# Fitting a helical minibinder to an Hpt domain

The site on this Hpt domain-containing protein from a Chitinophagaceae bacterium posed a mixed chemical problem. Its helices presented aromatic and aliphatic side chains among acidic and basic ones, so a binder had to cover greasy surface while accommodating charges of both signs. All structures and effects described here came from computation, not from experiment.

Target sequence: MSEDLIDYSFLEELSGGAPQYKYDILGIFLDTMNEGLHNLANHITSDDFEAIEKQAHALKSPSGIVKVKGMHEIFQKIEHLGRERTGKEEIMQLFAEVQSTYQAAKPILEEERAKNEKLLDKEE

Starting binder, a 65-residue minibinder that met the target with two helices: MSLKEMERAARKINRRAEKIYFRKWLKENPGGPEDPEAREELLDTFKIFRKANKKIRKSFRKLAQ

The two are predicted to dock like this:
């Protein structure tokens, strides 16, 4: 069908398959991305390159655990441009790409999180 | 599985996750241990694992009330 937007194999390895661990990691990822992308958009609008750099930096680590295609690399590029205090048009294009990717991934991640919640209900 | 056993298992899962991630990080970042920026990124990732572990353990303690 489509290419895998999300690669769960690393999260599965890290968690040892434990539904509670996956549920909480996915929750942290979703919360961090929802808040972080909102803040990053505001920093871009404000031309606050220091804040752009710091916010993009903060989004790299969760992207290294929950592997959504391309997100880690995009945040790394945004971080670099923010550090160099340059490239607002490129930052805007990268942000549009990562926002689009996350919006596609979000319902899939939410469904996966819900599956792990149901598994916890059945561990009796 | 008792509450005590569940909390113990959660701590073991966290330690296991950190070891697995560290091994992968070393392979991808051969100079990483000597690079302060790479070390900071590793520690940022460990904070995420520990946050998840704290949430699990907090949930277990609430069930025991």
């Amino acid at each position: 069908m489509s290419e895998d937007l999300i690669d769960y194999s690393f999260l599965e390895e890290l968690s040892g398959g434990a539904p509670q661990y996956k549920y909480d990691i996915l929750g942290i990822f979703l919360d961090t991305m929802n808040e972080g992308l909102h803040n990053l958009a505001n920093h871009i609008t404000s031309d606050d390159f220091e804040a752009i750099e710091k916010q993009a930096h903060a989004l790299k680590s969760p992207s290294g655990i929950v592997k959504v295609k391309g997100m880690h690399e995009i945040f790394q590029k945004i971080e670099h441009l923010g550090r160099e205090r340059t490239g607002k048009e490129e930052i805007m294009q990268l942000f549009a790409e990562v926002q689009s990717t996350y919006q596609a991934a979000k319902p899939i991640l939410e469904e996966e999180r819900a599956k792990n919640e149901k598994l916890l209900d059945k561990e009796e | 599985m008792s509450l005590k056993e569940m909390e113990r298992a959660a701590r073991k899962i966290n330690r296991r996750a950190e070891k697995i991630y560290f091994r992968k990080w070393l392979k991808e970042n051969p100079g990483g241990p000597e690079d302060p920026e790479a070390r900071e990124e590793l520690l940022d990732t460990f904070k995420i694992f520990r946050k998840a572990n704290k949430k699990i353990r907090k949930s277990f303690r609430k069930l025991a009330q």

Each candidate was made by mutating the best design so far and was compared with it.

## Candidate 1

The mutations were Ile13→Ala, Lys51→Glu, Asn53→Asp and Lys55→Ala. Binder Ile13 had rested on target Tyr21, which Asn53 only grazed. Both lysines had lain against target Ile28, and Lys55 also against Asp24.

The modelled interface deteriorated sharply, and no reliable pose emerged. Shortening side chains while adding acids near target Asp24 may have cost both packing and charge complementarity.

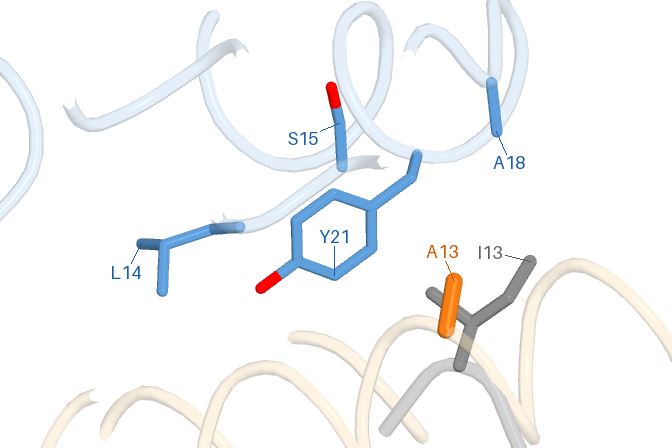
Ile13→Ala near target Leu14, Ser15, Ala18 and Tyr21, with the old side chain gray, the new one orange and target residues blue. Only one of the repeated predictions is pictured each time, with dashes for its possible hydrogen bonds; the text goes by what most predictions agree on, which may be fewer bonds.

## Candidate 2

Glu41→Lys reversed a charge in the second helix. The glutamate had touched target His57 and formed a salt bridge with Lys60, while lying near the like-charged Glu79.

This candidate was predicted to bind far worse. It could not be placed confidently, probably because attraction to target Lys60 had become repulsion.

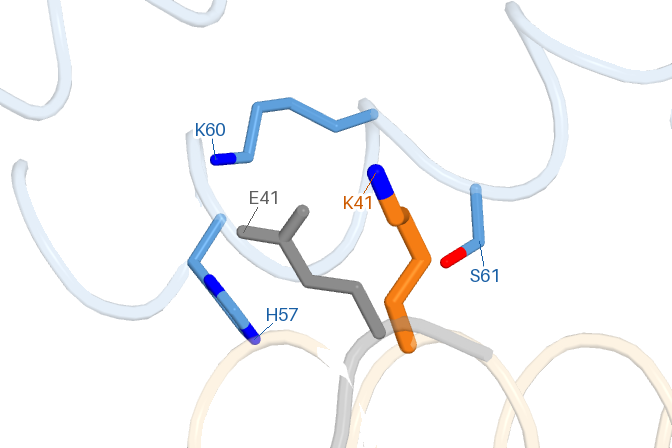
Glu41→Lys beside target His57, Lys60 and Ser61.

## Candidate 3

Glu37→Lys, Glu41→Phe, Phe49→Asp and Lys51→Leu came together. The glutamates had paired with target Arg83 and Lys60, respectively. Phe49 had covered target Leu14 and Ile65, and Lys51 had met Ile28.

In silico, the result underperformed badly. The binder shifted pose, and among the new residues only Asp49 held a contact, a backbone-mediated hydrogen bond with target Tyr21. Losing salt bridges while putting an acid on a hydrophobic patch plausibly undid the original arrangement.

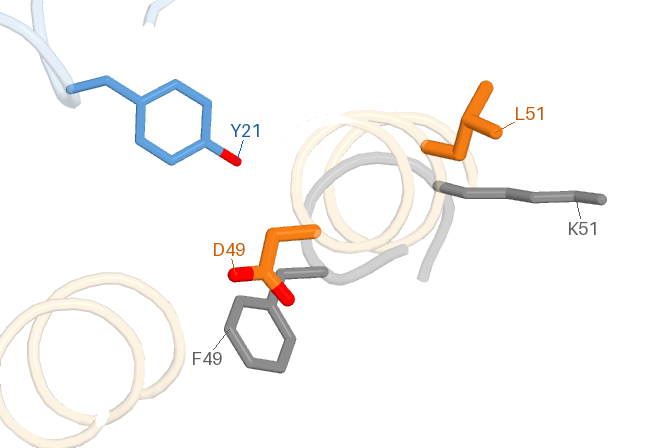
Phe49→Asp and Lys51→Leu with target Tyr21, the earlier binder superimposed on the new pose.

## Candidate 4

This candidate carried Glu40→Phe, Lys51→Arg, Ala52→Ile and Ile56→Val. Glu40 had brushed target His57, and Lys51 had touched Ile28. Ala52 had nestled against target Tyr21 and Ile25, and Ile56 against Gln20 and Tyr21.

Predicted binding fell steeply. Phe40 packed against target His57, Arg51 kept Ile28, Ile52 added Ile28, and Val56 added Asp24. However, binder Ala17 lost target Tyr21, and binder Glu41 lost its salt bridge. Extra bulk at position 52 may have wedged the surfaces apart, though it was not tested alone.

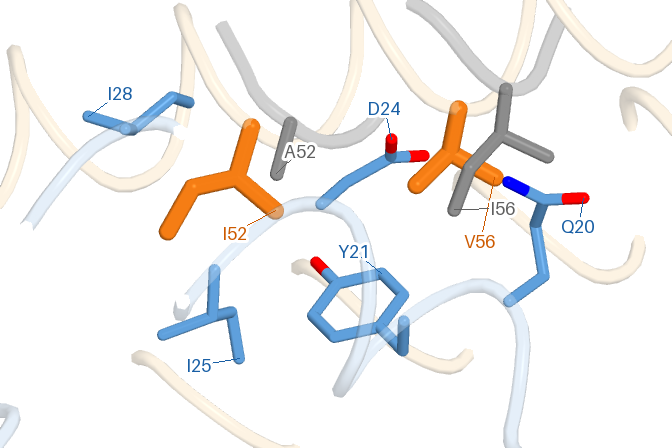
Ala52→Ile and Ile56→Val among target Gln20, Tyr21, Asp24, Ile25 and Ile28.

## Candidate 5

Lys24→Gln altered a first-helix residue that had leaned on target Phe10, close to the positive Lys67.

The modelled interface improved, making this the best design so far. Gln24 kept the Phe10 contact, so relief of repulsion was the likely benefit. Elsewhere, binder Glu37 gained a salt bridge with target Lys60 and a hydrogen bond to His80.

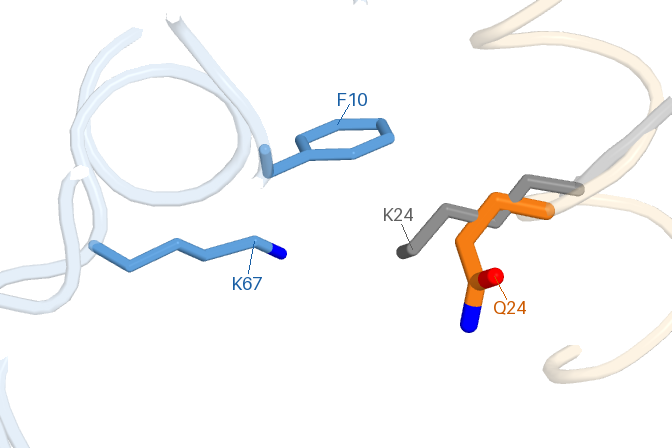
Lys24→Gln beside target Phe10 and Lys67.

## Candidate 6

Next came Met6→Gln, Ile13→Thr, Lys55→Arg and Ser59→Arg. Met6 had made no lasting contact, and Ile13 had touched target Tyr21. Lys55 had spanned target Asp24 and Ile28, while Ser59 scarcely reached Gln20.

The candidate outperformed its parent in silico, and all four mutations were kept. Arg55 formed a salt bridge with target Asp31, despite nearby Arg113, and Arg59 formed one with Asp24. Thr13 met target Ser15 and Tyr21, while Gln6 remained uninvolved. Long cationic side chains probably suited this acidic stretch, although no mutation could be credited individually.

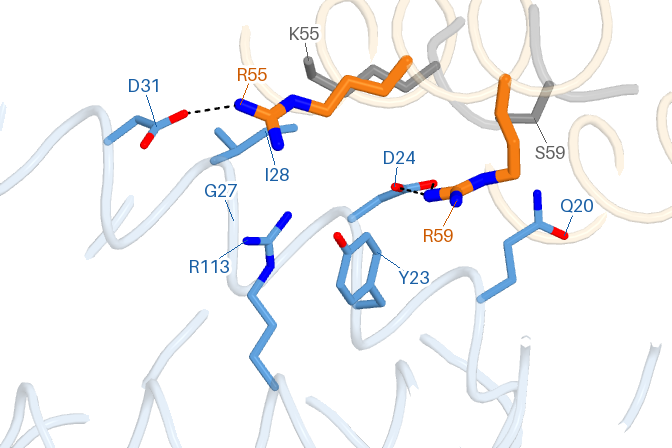
Lys55→Arg and Ser59→Arg facing target Gln20, Asp24, Ile28, Asp31 and Arg113.

## Candidate 7

The mutations were Glu37→Tyr, Asp44→Leu, Phe49→Ser and Arg55→His. Glu37 had paired with target Lys60 and Arg83, and Asp44 had hydrogen-bonded to His57. Phe49 had covered target Ile65, and Arg55 had engaged Ile28 and Asp31.

Predicted binding was about the same, and the mutations were dropped. In a different pose, Ser49 hydrogen-bonded to target Tyr21 while the other new residues made no stable contact. The contacts did not explain why so much loss was tolerated.

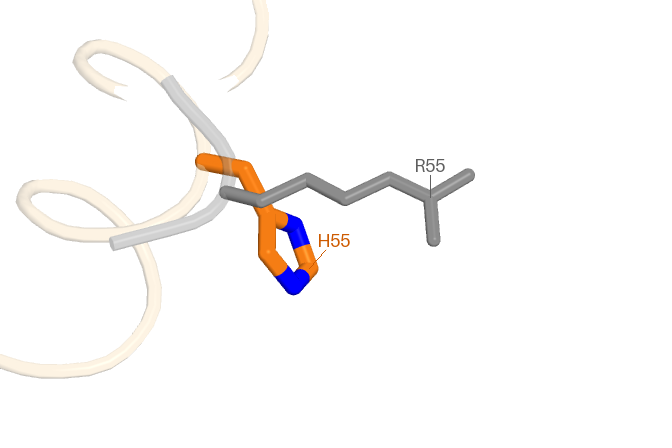
Arg55→His, with the earlier binder superimposed on the new pose and no target residue close enough to draw.

## Candidate 8

Arg16→Tyr, Phe49→Leu, Asn53→Tyr and Phe60→Leu were combined. Arg16 had skimmed target Glu13, Leu14 and Gly16, and Asn53 had no steady partner. Phe49 had rested on target Ile65, and Phe60 on Gln20.

This design was predicted to bind better and became the best design so far. Leu49 reached target Leu14, Tyr21 and Ile65, with a backbone-mediated hydrogen bond to Tyr21. Tyr16 settled on target Leu14, whereas Tyr53 and Leu60 made only glancing contacts. Binder Ala52 also regained target Tyr21 and Ile25, suggesting that the combination seated the helix more snugly.

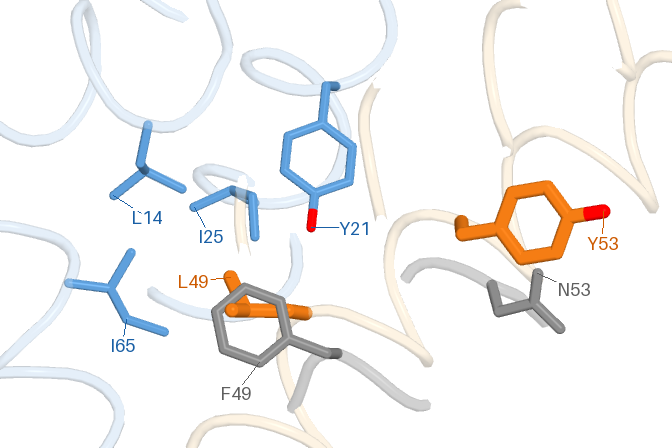
Phe49→Leu and Asn53→Tyr near target Leu14, Tyr21, Ile25 and Ile65.

## Candidate 9

This set comprised Asn14→Glu, Gln24→Glu, Glu28→Asp and Arg59→Tyr. Asn14 had hydrogen-bonded to target Tyr21, Gln24 had touched Phe10, and Glu28 had grazed Lys67. Arg59 had lain on target Tyr23 and paired with Asp24.

A large deterioration of the modelled interface followed. Glu24 and Asp28 kept their predecessors' contacts, but Glu14 and Tyr59 found no partners, and binder Leu49 lost its packing against target Tyr21. The missing hydrogen bond and salt bridge were plausible causes.

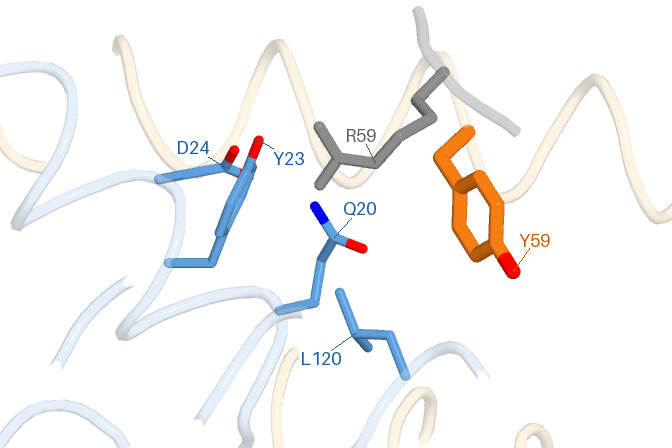
Arg59→Tyr near target Gln20, Tyr23, Asp24 and Leu120.

## Candidate 10

Leu60→Pro changed a residue late in the second helix that had only brushed target Gln20.

Binding was predicted to be much worse. Pro60 made no lasting contact, and binder Leu49 no longer packed against target Tyr21. Because proline lacks the amide hydrogen needed for helical bonding, it probably distorted the helix carrying Ile56 and Arg59.

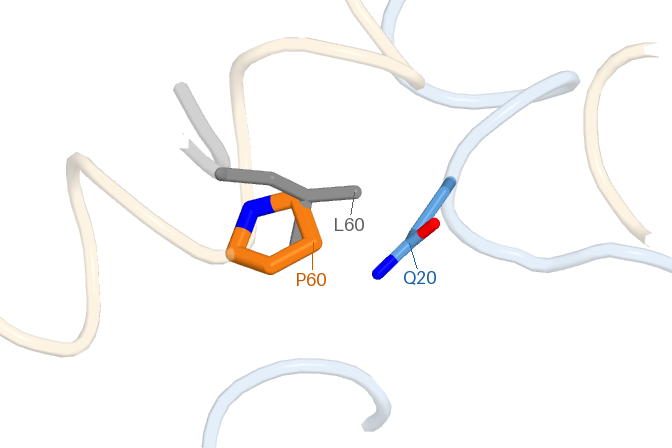
Leu60→Pro near target Gln20.

## Candidate 11

Thr13→Ile and Tyr16→Arg restored starting residues, alongside Glu37→Asp and Glu40→Gln. Thr13 had touched target Ser15 and Tyr21, and Tyr16 had touched Leu14. Glu37 had bridged target Lys60 and Arg83, and Glu40 had hydrogen-bonded to His57.

The candidate performed comparably in silico and was not adopted. Ile13 met target Ala18 and Tyr21, Arg16 bonded to the Glu13 backbone, and Gln40 stayed against His57. Asp37 kept only target Arg83, but binder Glu41 took over Lys60, which may have compensated.

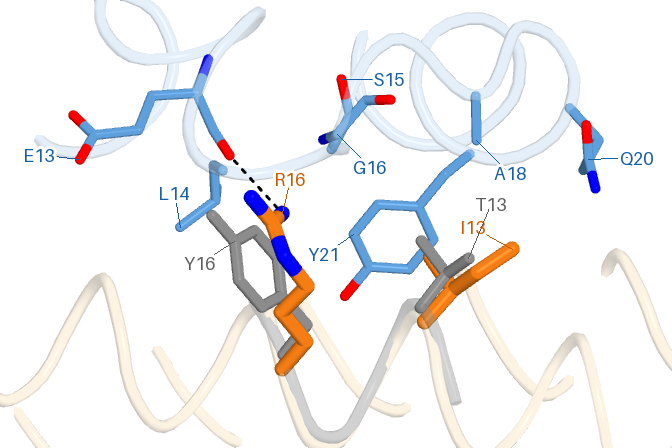
Thr13→Ile and Tyr16→Arg near target Glu13, Leu14, Ser15, Ala18 and Tyr21.

## Candidate 12

Here the mutations were Tyr16→Thr, Glu41→Gln, Leu49→Met and Ala52→Leu. Tyr16 had covered target Leu14, and Glu41 had hydrogen-bonded to His72. Leu49 had contacted target Leu14, Tyr21 and Ile65, and Ala52 had faced Tyr21, Asp24 and Ile25.

The design underperformed by a wide margin in silico. Gln41 kept its hydrogen bond and Leu52 added target Ile28, but Thr16 lost contact and Met49 merely grazed Leu14. As in candidate 4, a larger residue 52 may have lifted other groups away.

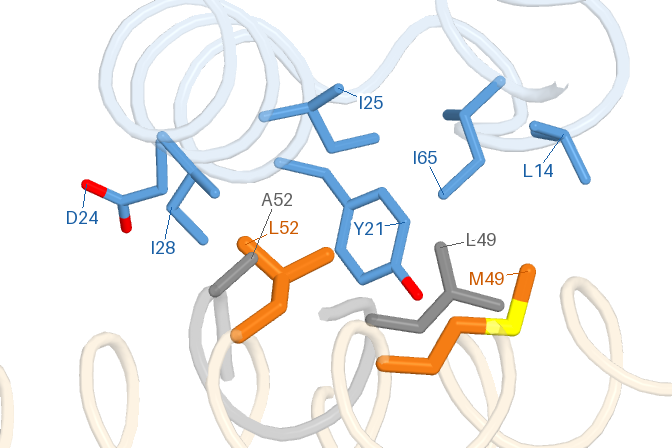
Ala52→Leu and Leu49→Met among target Leu14, Tyr21, Asp24, Ile25, Ile28 and Ile65.

## Candidate 13

Tyr16→Trp, Ile20→Arg, Gln24→Trp and Arg59→Lys were introduced. Tyr16 and Ile20 had shared target Leu14, with Ile20 also touching Glu13. Gln24 had met target Phe10, and Arg59 had engaged Tyr23 and Asp24.

The modelled interface was essentially no better or worse, so the parent stayed. Trp16 bonded to the backbone of target Glu13, Arg20 paired with its carboxylate, and Trp24 lay on Phe10. Lys59 preserved the salt bridge to target Asp24, suggesting that either cation could serve.

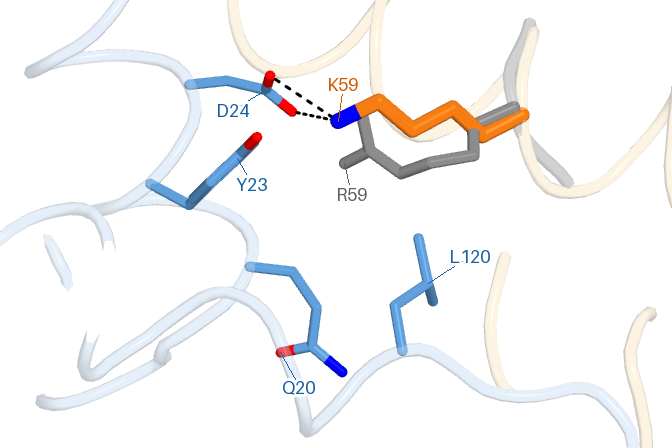
Arg59→Lys near target Gln20, Tyr23, Asp24 and Leu120.

## Candidate 14

Glu28→Ser removed an acid that had only just reached target Lys67.

Predicted binding hardly moved, and the mutation was not kept. Ser28 had no stable partner, implying that the original contact contributed little.

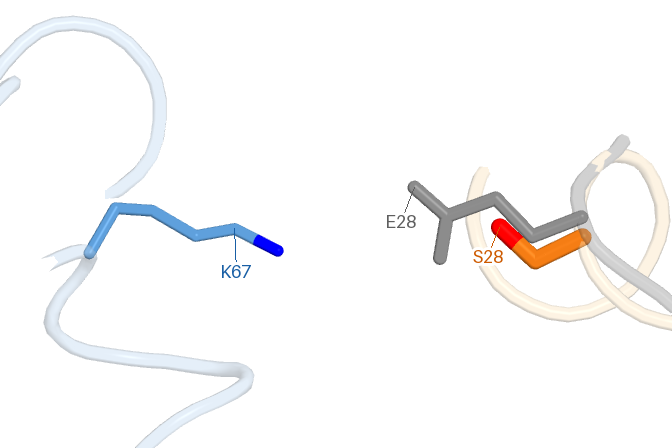
Glu28→Ser near target Lys67.

## Candidate 15

Thr13→Glu replaced a residue lying against target Ser15 and Tyr21.

In silico the two designs were about level, and threonine was retained. The glutamate turned to target Ala18 and Gln20, hydrogen-bonding to the latter, apparently an even exchange.

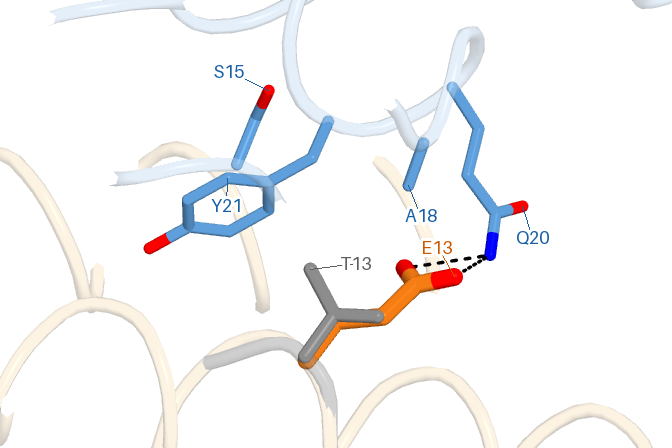
Thr13→Glu among target Ser15, Ala18, Gln20 and Tyr21.

## Candidate 16

The mutations were Asn14→His, Glu41→Ser, Asp44→His and Thr45→Ile. Asn14, Glu41 and Asp44 had hydrogen-bonded to target Tyr21, His72 and His57, respectively, and Thr45 had touched Ile65.

This candidate was predicted to bind worse. His14 kept its bond, but Ser41 and His44 did not. His44 and Ile45 both pressed on target Ser61, while binder Ile48 and Leu49 lost target Ile65. Added bulk may have displaced that hydrophobic packing.

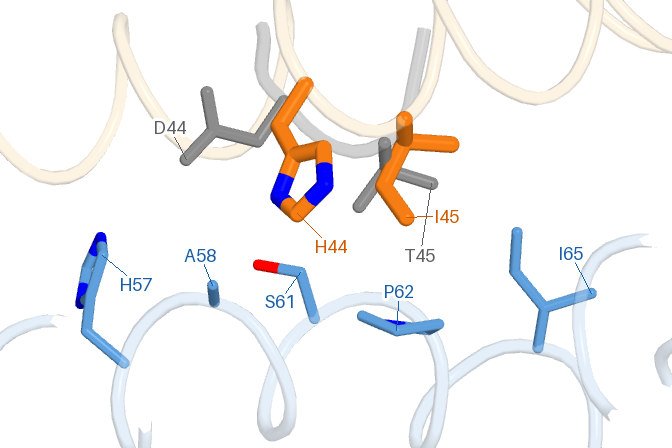
Asp44→His and Thr45→Ile facing target His57, Ala58, Ser61, Pro62 and Ile65.

## Candidate 17

Glu37→Asp, Asp44→Glu, Tyr53→Phe and Arg55→Gln were tested together. Glu37 had paired with target Lys60 and Arg83, Asp44 had bonded to His57, and Tyr53 had skimmed Tyr21. Arg55 had contacted target Asp24, Ile28 and Asp31.

The modelled interface held roughly steady, and the mutations were set aside. Asp37 retained target Arg83, Glu44 lost His57, and Phe53 still brushed Tyr21. Gln55 stayed on target Ile28 and hydrogen-bonded to Asp24, perhaps offsetting the lost salt bridge.

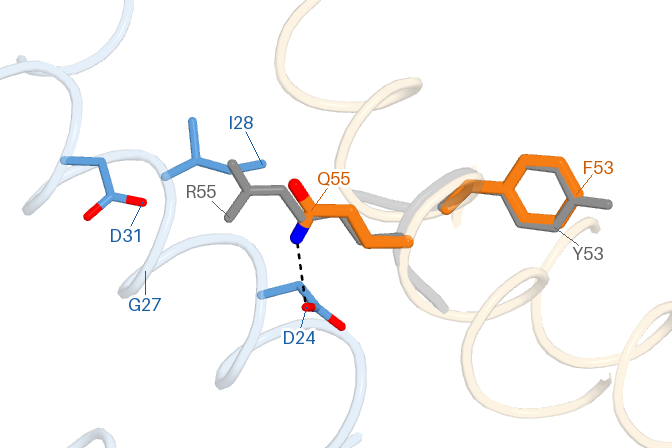
Arg55→Gln and Tyr53→Phe, with target Asp24, Gly27, Ile28 and Asp31.

## The resulting design and what the site favors

The best design overall was candidate 8, which also carried the mutations of candidates 5 and 6. It had a confidently modelled interface and was predicted to bind far better than the starting binder.

Final sequence: MSLKEQERAARKTNRYAEKIYFRQWLKENPGGPEDPEAREELLDTFKILRKAYKRIRKRLRKLAQ

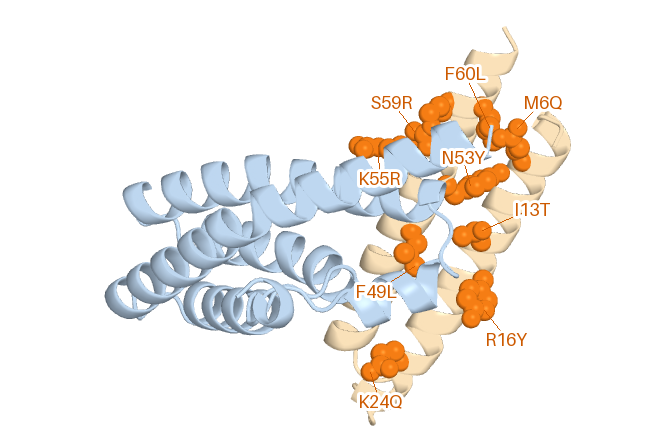
The final complex, with the target pale blue, the binder pale orange and side chains that differ from the start as orange spheres.

The predictions favored close packing over target Leu14, Tyr21, Ile25, Pro62 and Ile65. Binder Ile48, Leu49 and Ile56 supplied medium-sized aliphatic side chains, while Ala17, Thr45 and Ala52 stayed compact. Both candidates that enlarged position 52 fared much worse, though each carried other mutations.

Around this core, the models favored acids at binder positions 37 and 41, facing target Lys60, His72 and Arg83, and hydrogen-bonding partners for target Tyr21 and His57 at binder positions 14 and 44. They also favored a cation at binder position 59 for target Asp24, a long polar side chain at 55 across target Ile28, and a neutral residue at 24 against target Phe10. Binder positions 13 and 28 allowed some variation.

The clearest things to avoid, on these predictions, were lysine at binder positions 24 and 41, where it approached target lysines, and proline within the second helix. More tentatively, the models disfavored added bulk that gained local contacts at the expense of the central packing.